The target was an HdeA/HdeB family protein from Aliiroseovarius: MRLSTILIAILTATVGRADMIDLDDPAAFCTQMAQAYDWSDNSDAVANCPCSFAGLKDQMTPGMFGITLNWQLDPATLRTNLPEDMTIANFYDTVAPVFGSVEQACGPMR

The starting design was an 89-residue minibinder with three helices: MFFFFFYINFVLIIILLYEEAVENLDDEDRERLEELLEKEIKEFRKDIREFRREVRENPGESRRERRERFREIVQKFVSEVVKIIKEFQ

Computed backbone of the complex, before any changes:
Amino acid sequence: MRLSTILIAILTATVGRADMIDLDDPAAFCTQMAQAYDWSDNSDAVANCPCSFAGLKDQMTPGMFGITLNWQLDPATLRTNLPEDMTIANFYDTVAPVFGSVEQACGPMR
Amino acid sequence: MFFFFFYINFVLIIILLYEEAVENLDDEDRERLEELLEKEIKEFRKDIREFRREVRENPGESRRERRERFREIVQKFVSEVVKIIKEFQ
């Protein structure tokens, strides 16, 4: 309880969304991201997002890519969207290296 | 409040990783894990307080430089917490 409460206080995003994402339209995804997280003062995020989208798409299966994009737009969807045979630890181990590679190639999405 | 999109979502994953890990721990291991995580959370809070002070004291610093320093603080925290949780899996 105390630890979960402290971590939630650090993470302030409480927005839930149930949007359909077009896995072939980086501009639509990046527009949704910029709106969800207010990138008006974050030109690096705006500039790097399409490159990051392409990198994630290239390095993930379509299923994992869809789960990943939904997670990025709405963090609460992760637990619901994971396959029953995939743990959170397995998801992290799968996507963390890809995010590292994409950041190296495209610059950070800050 | 500063948000770096990809890293903030990794902070949420820490909560989920913790919940997943404690499901299989006895009381002794859970208490040990929580001790280690509480120490890291305190270090993170200290880093954030220092970051906020530095922002106030250096108003000429660019937004890019501030975001990079914040990103480094969050990256360090996520990396250390994940490493700790994995030791209990």

The binder's first helix laid Phe10, Ile13 and Leu17 along a hydrophobic surface formed by the target's Trp71, Leu78, Ile88, Ala89, Phe91 and Tyr92, while an aromatic N-terminal loop reached target Tyr37 and Trp39. The third helix supplied positive charges, with Arg64, Arg71 and Lys86 pairing with target Asp44, Glu103 and Asp93, respectively. All structures and effects here came from a prediction model, not from measurement, and real binding may differ.

## Round 1: binder Asn9 and Val11

The first round put proline in place of Asn9 and leucine in place of Val11. Asn9 had hydrogen-bonded to the backbone of target Trp71 and Gln72, and Val11 had grazed target Ile10. Predicted binding was improved, making this the running best. Pro9 nestled among target Tyr37, Trp71, Gln72 and Pro75, with a backbone hydrogen bond to Trp71, and the new leucine met the target's Leu11. Added nonpolar contact probably helped, though neither mutation was tested alone.

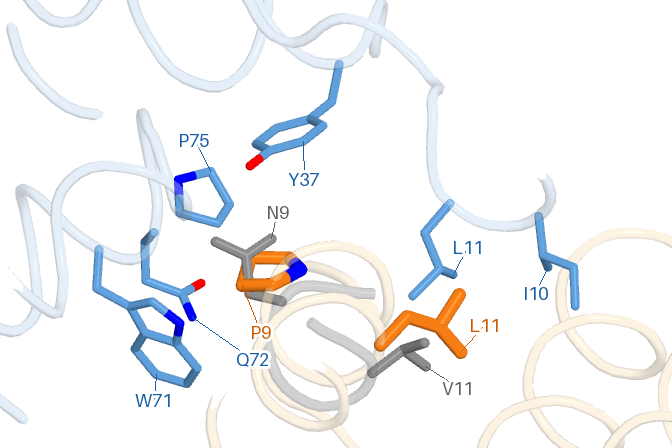
Proline for Asn9 and leucine for Val11 near target Leu11, Tyr37, Trp71 and Pro75, with old side chains gray, new ones orange and target residues blue. Only one of the repeated predictions is pictured each time, with dashes for its possible hydrogen bonds; the description keeps to bonds found in a majority of the models.

## Round 2: binder Leu12

Threonine was tried in place of Leu12, which lay against target Leu11 and Pro75. Predicted binding was essentially unchanged, and leucine stayed. Threonine reached the same partners, suggesting that a large hydrophobic group was not needed here.

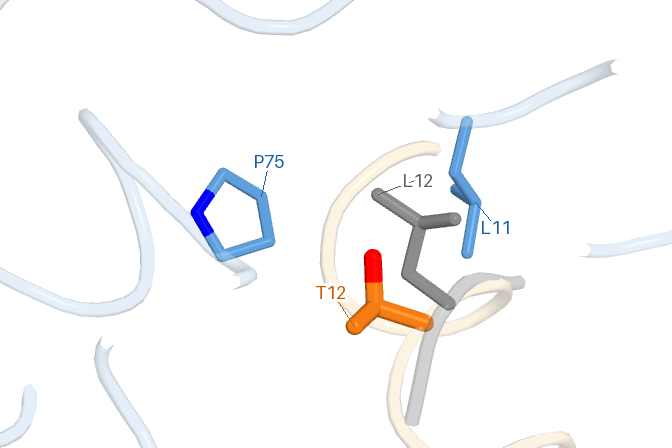
Threonine for Leu12, with target Leu11 and Pro75.

## Round 3: binder Phe3, Phe5 and Gln89

This round combined leucine in place of Phe3, tyrosine in place of Phe5 and proline in place of Gln89. Phe3 had no lasting target contact, Phe5 rested on target Trp39, and Gln89 brushed target Ala89. Computed binding went down sharply, and the mutations were dropped. The model could not place the binder reliably, and the sparse original contacts did not explain why.

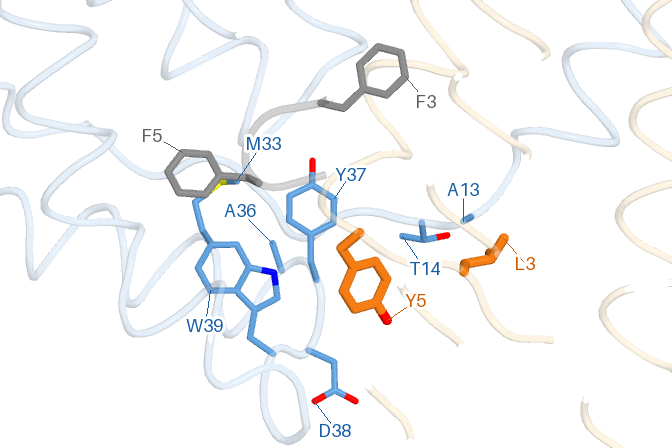
Tyrosine for Phe5 and leucine for Phe3, overlaid on the earlier pose near target Tyr37 and Trp39.

## Round 4: binder Leu17, Glu20 and Leu37

Alanine went in place of Leu17, proline in place of Glu20 and asparagine in place of Leu37. Leu17 had covered target Ile88 and Ala89, Glu20 had hydrogen-bonded to their backbone, and Leu37 had touched target Leu3. The variant was predicted to bind far more weakly and was discarded. No dependable pose emerged. Proline cannot make glutamate's hydrogen bonds and may have broken the first helix, but the other mutations could have contributed.

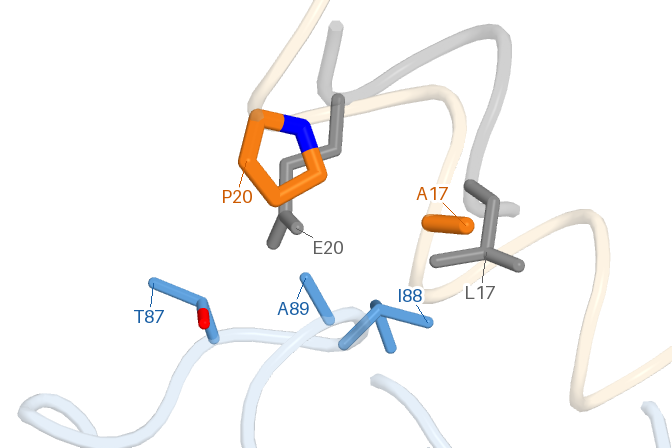
Proline for Glu20 and alanine for Leu17, overlaid on the earlier pose beside target Thr87, Ile88 and Ala89.

## Round 5: binder Pro9

Leucine was put in place of Pro9, which sat among target Tyr37, Trp71, Gln72 and Pro75. The modelled interaction got much weaker, so proline was retained. The binder's position became uncertain. Since the site had accepted both asparagine and proline, it may suit a compact residue and lack room for leucine's bulkier branched end.

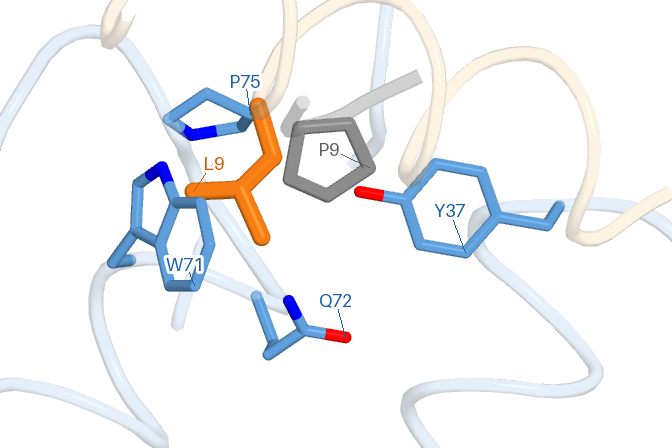
Leucine for Pro9, overlaid on the earlier pose among target Tyr37, Trp71, Gln72 and Pro75.

## Round 6: binder Phe3, Glu20 and Arg64

The mutations were arginine in place of Phe3, histidine in place of Glu20 and methionine in place of Arg64. Phe3 had no regular partner, Glu20 bonded to the backbone of target Ile88 and Ala89, and Arg64 paired with target Asp44. Predicted binding was greatly reduced, and none was kept. There was no trustworthy pose to inspect. Removing charged partners from separate parts of the interface was a plausible cause, though their shares were unknown.

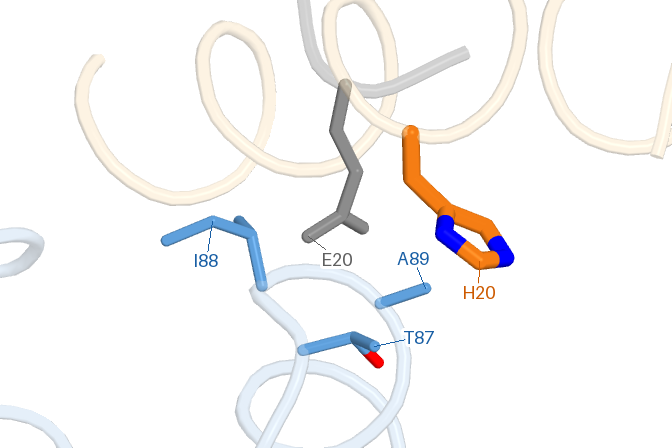
Histidine for Glu20, overlaid on the earlier pose beside target Thr87, Ile88 and Ala89.

## Round 7: binder Phe44

Arginine was introduced in place of Phe44, a second-helix residue touching target Ile10. The variant was about level by the score and was not adopted. Arg44 found no consistent partner, while binder Phe6 picked up target Met33. The lost contact was probably peripheral.

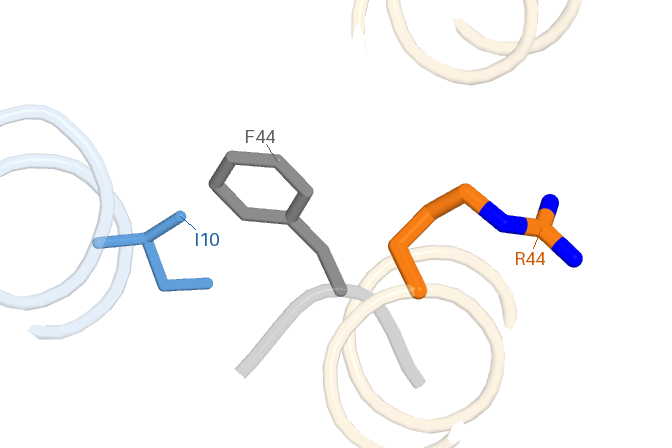
Arginine for Phe44, with target Ile10.

## Round 8: binder Lys86

Tyrosine went in place of Lys86, the third-helix partner of target Asp93. Computed binding went down steeply, and lysine stayed. The model no longer settled on a pose. Neutral tyrosine cannot form a salt bridge, so this charge pair likely helped anchor the helix, although the ring's bulk may also have interfered.

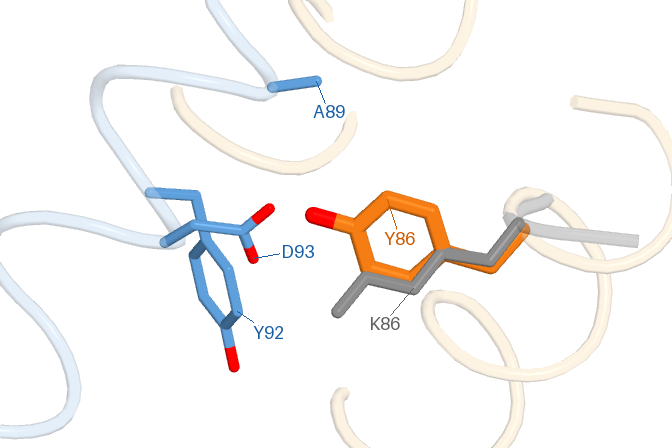
Tyrosine for Lys86, overlaid on the earlier pose near target Ala89, Tyr92 and Asp93.

## Round 9: binder Phe10, Glu19 and Leu37

This variant had arginine in place of Phe10, arginine in place of Glu19 and glutamine in place of Leu37. Phe10 had lain against target Trp71, Tyr92 and Phe99, Glu19 had paired with target Arg79, and Leu37 had met target Leu3. It was far inferior by the score and was set aside, with no reliable placement. Reversing the charge opposite target Arg79 or pushing a long cation among aromatic rings could each have hurt.

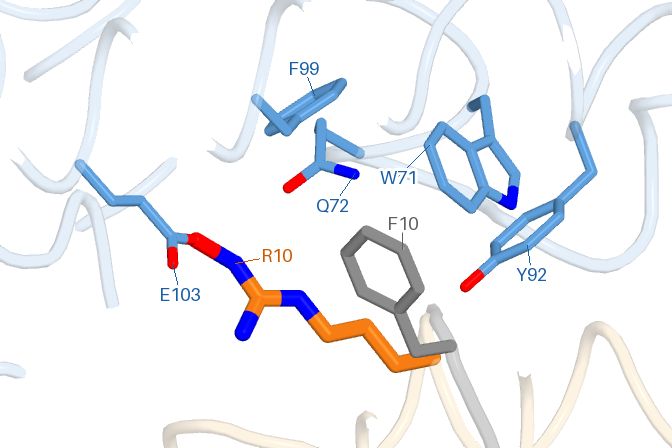
Arginine for Phe10, with target Trp71, Tyr92 and Phe99.

## Round 10: binder Phe4

Valine was tried in place of Phe4, a loop residue without a persistent target contact in the running best. Computed binding hardly moved, and the mutation was not carried forward. Val4 only skimmed target Glu103, and binder Phe5 gained target Gln72. The ring at position 4 appeared dispensable.

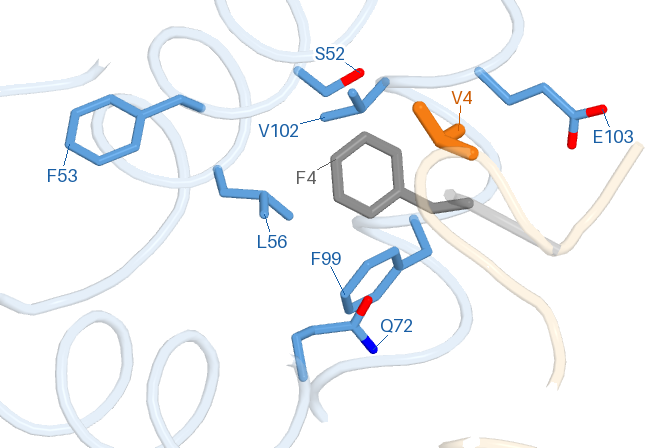
Valine for Phe4, with target Gln72, Phe99 and Glu103.

## Round 11: binder Phe2, Tyr18 and Lys86

Asparagine in place of Phe2 and arginine in place of Tyr18 accompanied tyrosine in place of Lys86. Phe2 had no stable partner, Tyr18 touched target Leu3, and Lys86 paired with target Asp93. The modelled interaction got far weaker, leaving the running best as it was. The pose was unresolved. Tyr86 alone had done as much in round 8, so little could be learned about the other mutations.

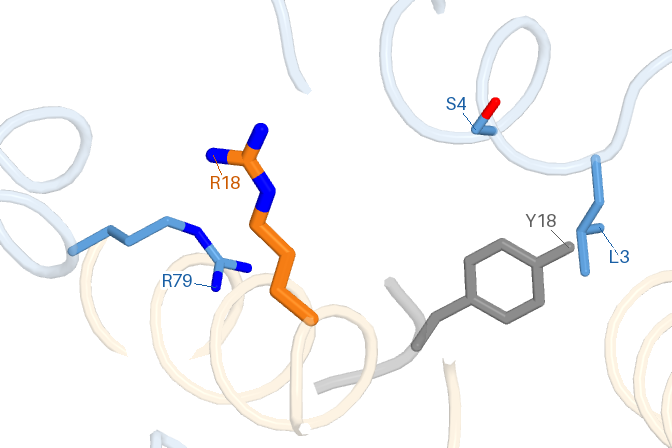
Arginine for Tyr18, overlaid on the earlier pose near target Leu3, Ser4 and Arg79.

## Round 12: binder Phe6

Proline was put in place of Phe6, which leaned on target Tyr37 and Trp39 from the N-terminal loop. The variant was predicted to bind more tightly and became the running best. Pro6 contacted target Met33 and Tyr37, binder Phe5 gained target Leu56 and Phe99, and binder Phe4 reached target Glu103. Proline restricts the backbone and may have held the loop in a shape that brought its neighbours against the target.

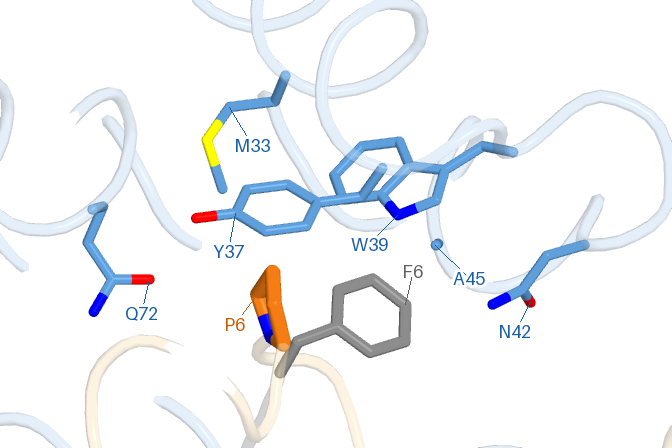
Proline for Phe6, with target Met33, Tyr37 and Trp39.

## Round 13: binder Phe10

Aspartate went in place of Phe10, whose ring contacted target Trp71, Tyr92 and Phe99. Computed binding went up by a large margin, giving a new running best. The binder shifted, and Asp10 formed a salt bridge with Arg110, the target's last residue. Binder Pro6 and Tyr7 also closed against that arginine, while Phe4 and Phe5 gave up some contacts. Securing Arg110 apparently outweighed the lost aromatic packing, a trade that the previous pose had not made obvious.

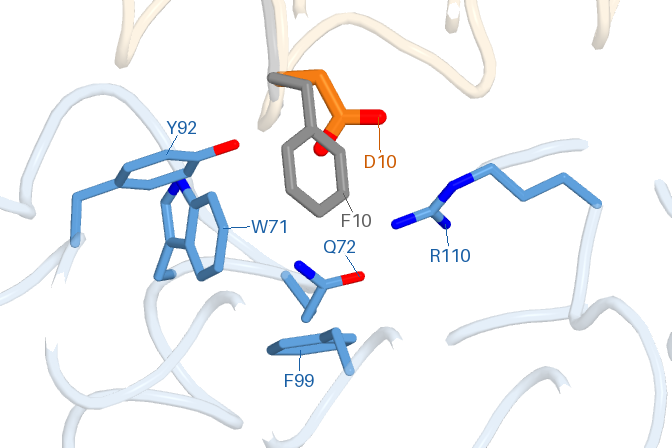
Aspartate for Phe10, with target Trp71, Tyr92, Phe99 and Arg110.

## Round 14: binder Ile8 and Glu20

Serine in place of Ile8 came with arginine in place of Glu20. Ile8 had touched target Pro75, and Glu20 had lain against target Thr87 and bonded to the backbone of Ile88 and Ala89. Predicted binding was severely reduced, and both were rejected. No convincing pose remained. Backbone NH groups favor an acceptor such as glutamate, so arginine was a likely mismatch, though serine's part was not separated.

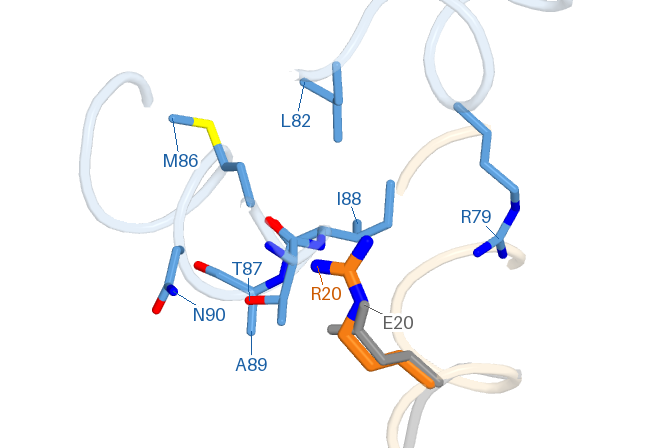
Arginine for Glu20, overlaid on the earlier pose near target Arg79, Thr87, Ile88 and Ala89.

## Round 15: binder Ile13

Leucine was tried in place of Ile13, which sat against target Trp71, Leu78, Phe91 and Tyr92. The modelled interaction stayed about as strong, and isoleucine remained. Leu13 kept only Trp71 and Phe91, while target Tyr92 exchanged binder Leu17 for Lys86. The hydrophobic patch seemed to accept either isomer.

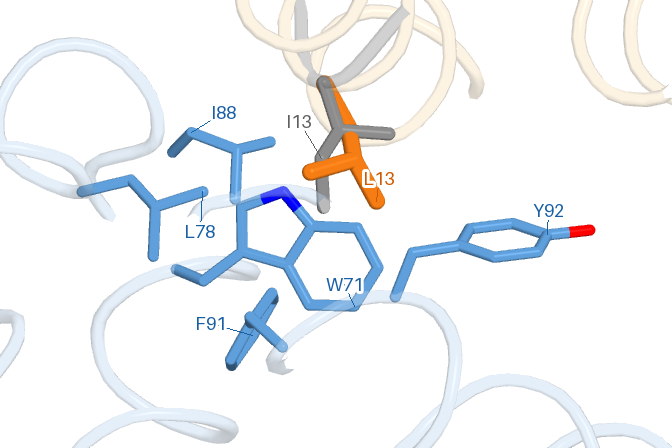
Leucine for Ile13 by target Trp71, Leu78, Phe91 and Tyr92, with the old binder overlaid on the new pose.

## Round 16: binder Arg63

Tyrosine went in place of Arg63, which formed a salt bridge with target Asp41. Predicted binding was much the same, so the running best stood. Tyr63 still lay against Asp41 without the charge pair. This bridge evidently mattered little, in contrast to the same substitution at binder Lys86.

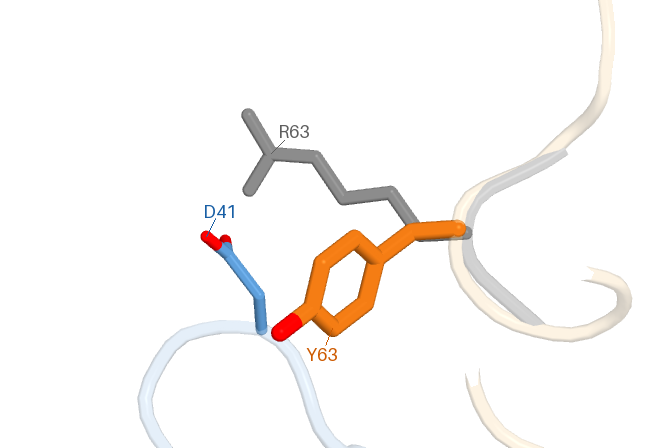
Tyrosine for Arg63 by target Asp41, with the old binder overlaid on the new pose.

## Round 17: binder Ile13 and Gln89

Leucine in place of Ile13 was combined with glutamate in place of Gln89. Ile13 occupied the patch around target Trp71 and Phe91, and Gln89 grazed target Ala89. The score showed no clear difference, and neither was kept. Leu13 contacted target Trp71, Phe91 and Tyr92, and Glu89 remained at the fringe, where its charge seemed to make little difference.

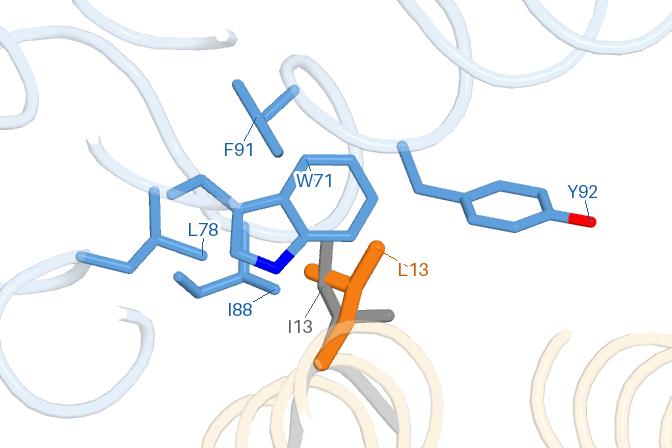
Leucine for Ile13 by target Trp71, Phe91 and Tyr92, with the old binder overlaid on the new pose.

## Round 18: binder Asp10

Asparagine was put in place of Asp10, the partner of target Arg110. The variant was predicted to bind much more weakly, and aspartate stayed. The binder moved, leaving Asn10 just brushing target Trp71. Binder Pro6 left Arg110, and Pro9 lost its backbone hydrogen bond to Trp71. Because asparagine is nearly aspartate's size but neutral, the negative charge probably explained the gain in round 13.

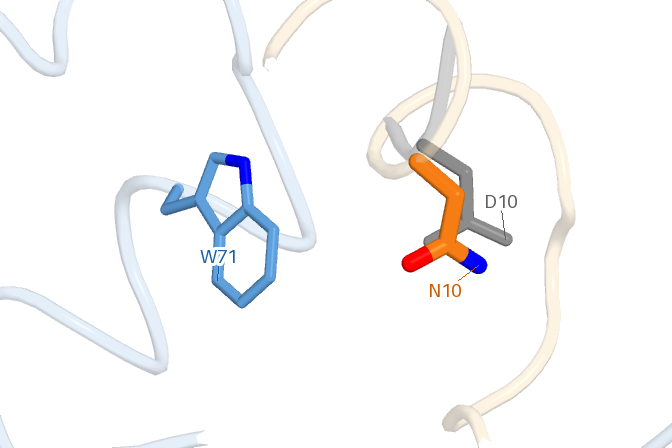
Asparagine for Asp10 by target Trp71, with the old binder overlaid on the new pose.

## Round 19: binder Phe4, Ile13 and Leu17

This round put alanine in place of Phe4, leucine in place of Ile13 and alanine in place of Leu17. Phe4 had no sustained contact, Ile13 lay in the patch around target Trp71, and Leu17 covered target Ile88, Ala89 and Tyr92. The variant was superior by the score and became the running best. Ala4 stayed free, and Ala17 touched only target Ile88. Leu13 retained isoleucine's partners and added Ile88, while binder Glu20 gained a salt bridge with target Arg79. Leucine alone had been neutral, so a smaller residue one turn away may have let the helix settle differently, but no mutation could be credited separately.

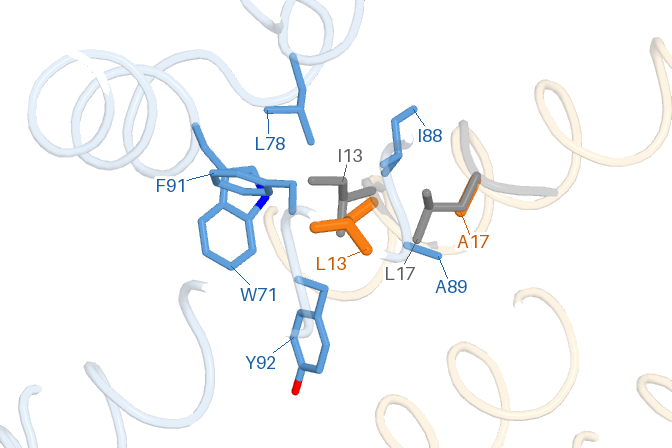
Leucine for Ile13 and alanine for Leu17 by target Trp71, Ile88, Phe91 and Tyr92, with the old binder overlaid on the new pose.

## The final design and what the target favored

The round 19 design was the best overall, with a confidently modelled interface and predicted binding far above that of the start. It carried Ala4, Pro6, Pro9, Asp10, Leu11, Leu13 and Ala17: MFFAFPYIPDLLLIILAYEEAVENLDDEDRERLEELLEKEIKEFRKDIREFRREVRENPGESRRERRERFREIVQKFVSEVVKIIKEFQ

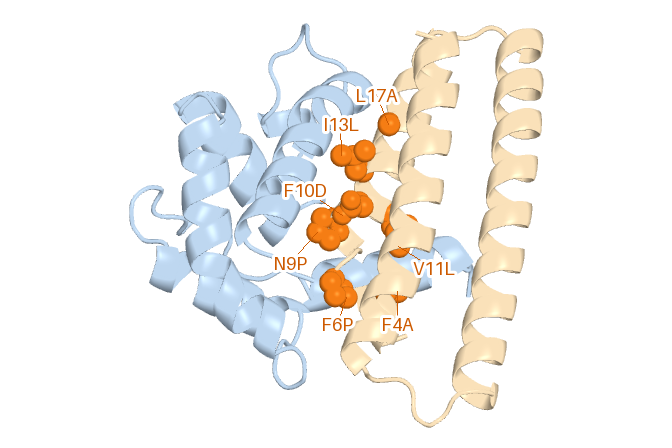
The whole final complex, with the target pale blue, the binder pale orange and side chains that differ from the start as orange spheres.

The predictions favored a first helix combining close packing with well-placed acids. At binder position 9 they preferred compact proline against target Tyr37, Trp71 and Pro75. At position 10 they called for a negative charge facing target Arg110, with Pro6 and Tyr7 packed alongside. Position 13 suited leucine or isoleucine on the patch around target Trp71 and Phe91, and alanine was enough at position 17 alongside Leu13. Glu20 was worth keeping against the backbone of target Ile88, though it was only ever replaced together with other residues.

On the third helix, the predictions favored lysine at position 86 opposite target Asp93. Binder Arg64, Arg67 and Arg71 also paired with target Asp44 or Glu103, but were never tested singly. Binder positions 4, 12, 44 and 63 tolerated the substitutions tried. The clearest things to avoid were leucine at position 9, a neutral amide at position 10 and tyrosine at position 86, each of which alone sharply reduced predicted binding.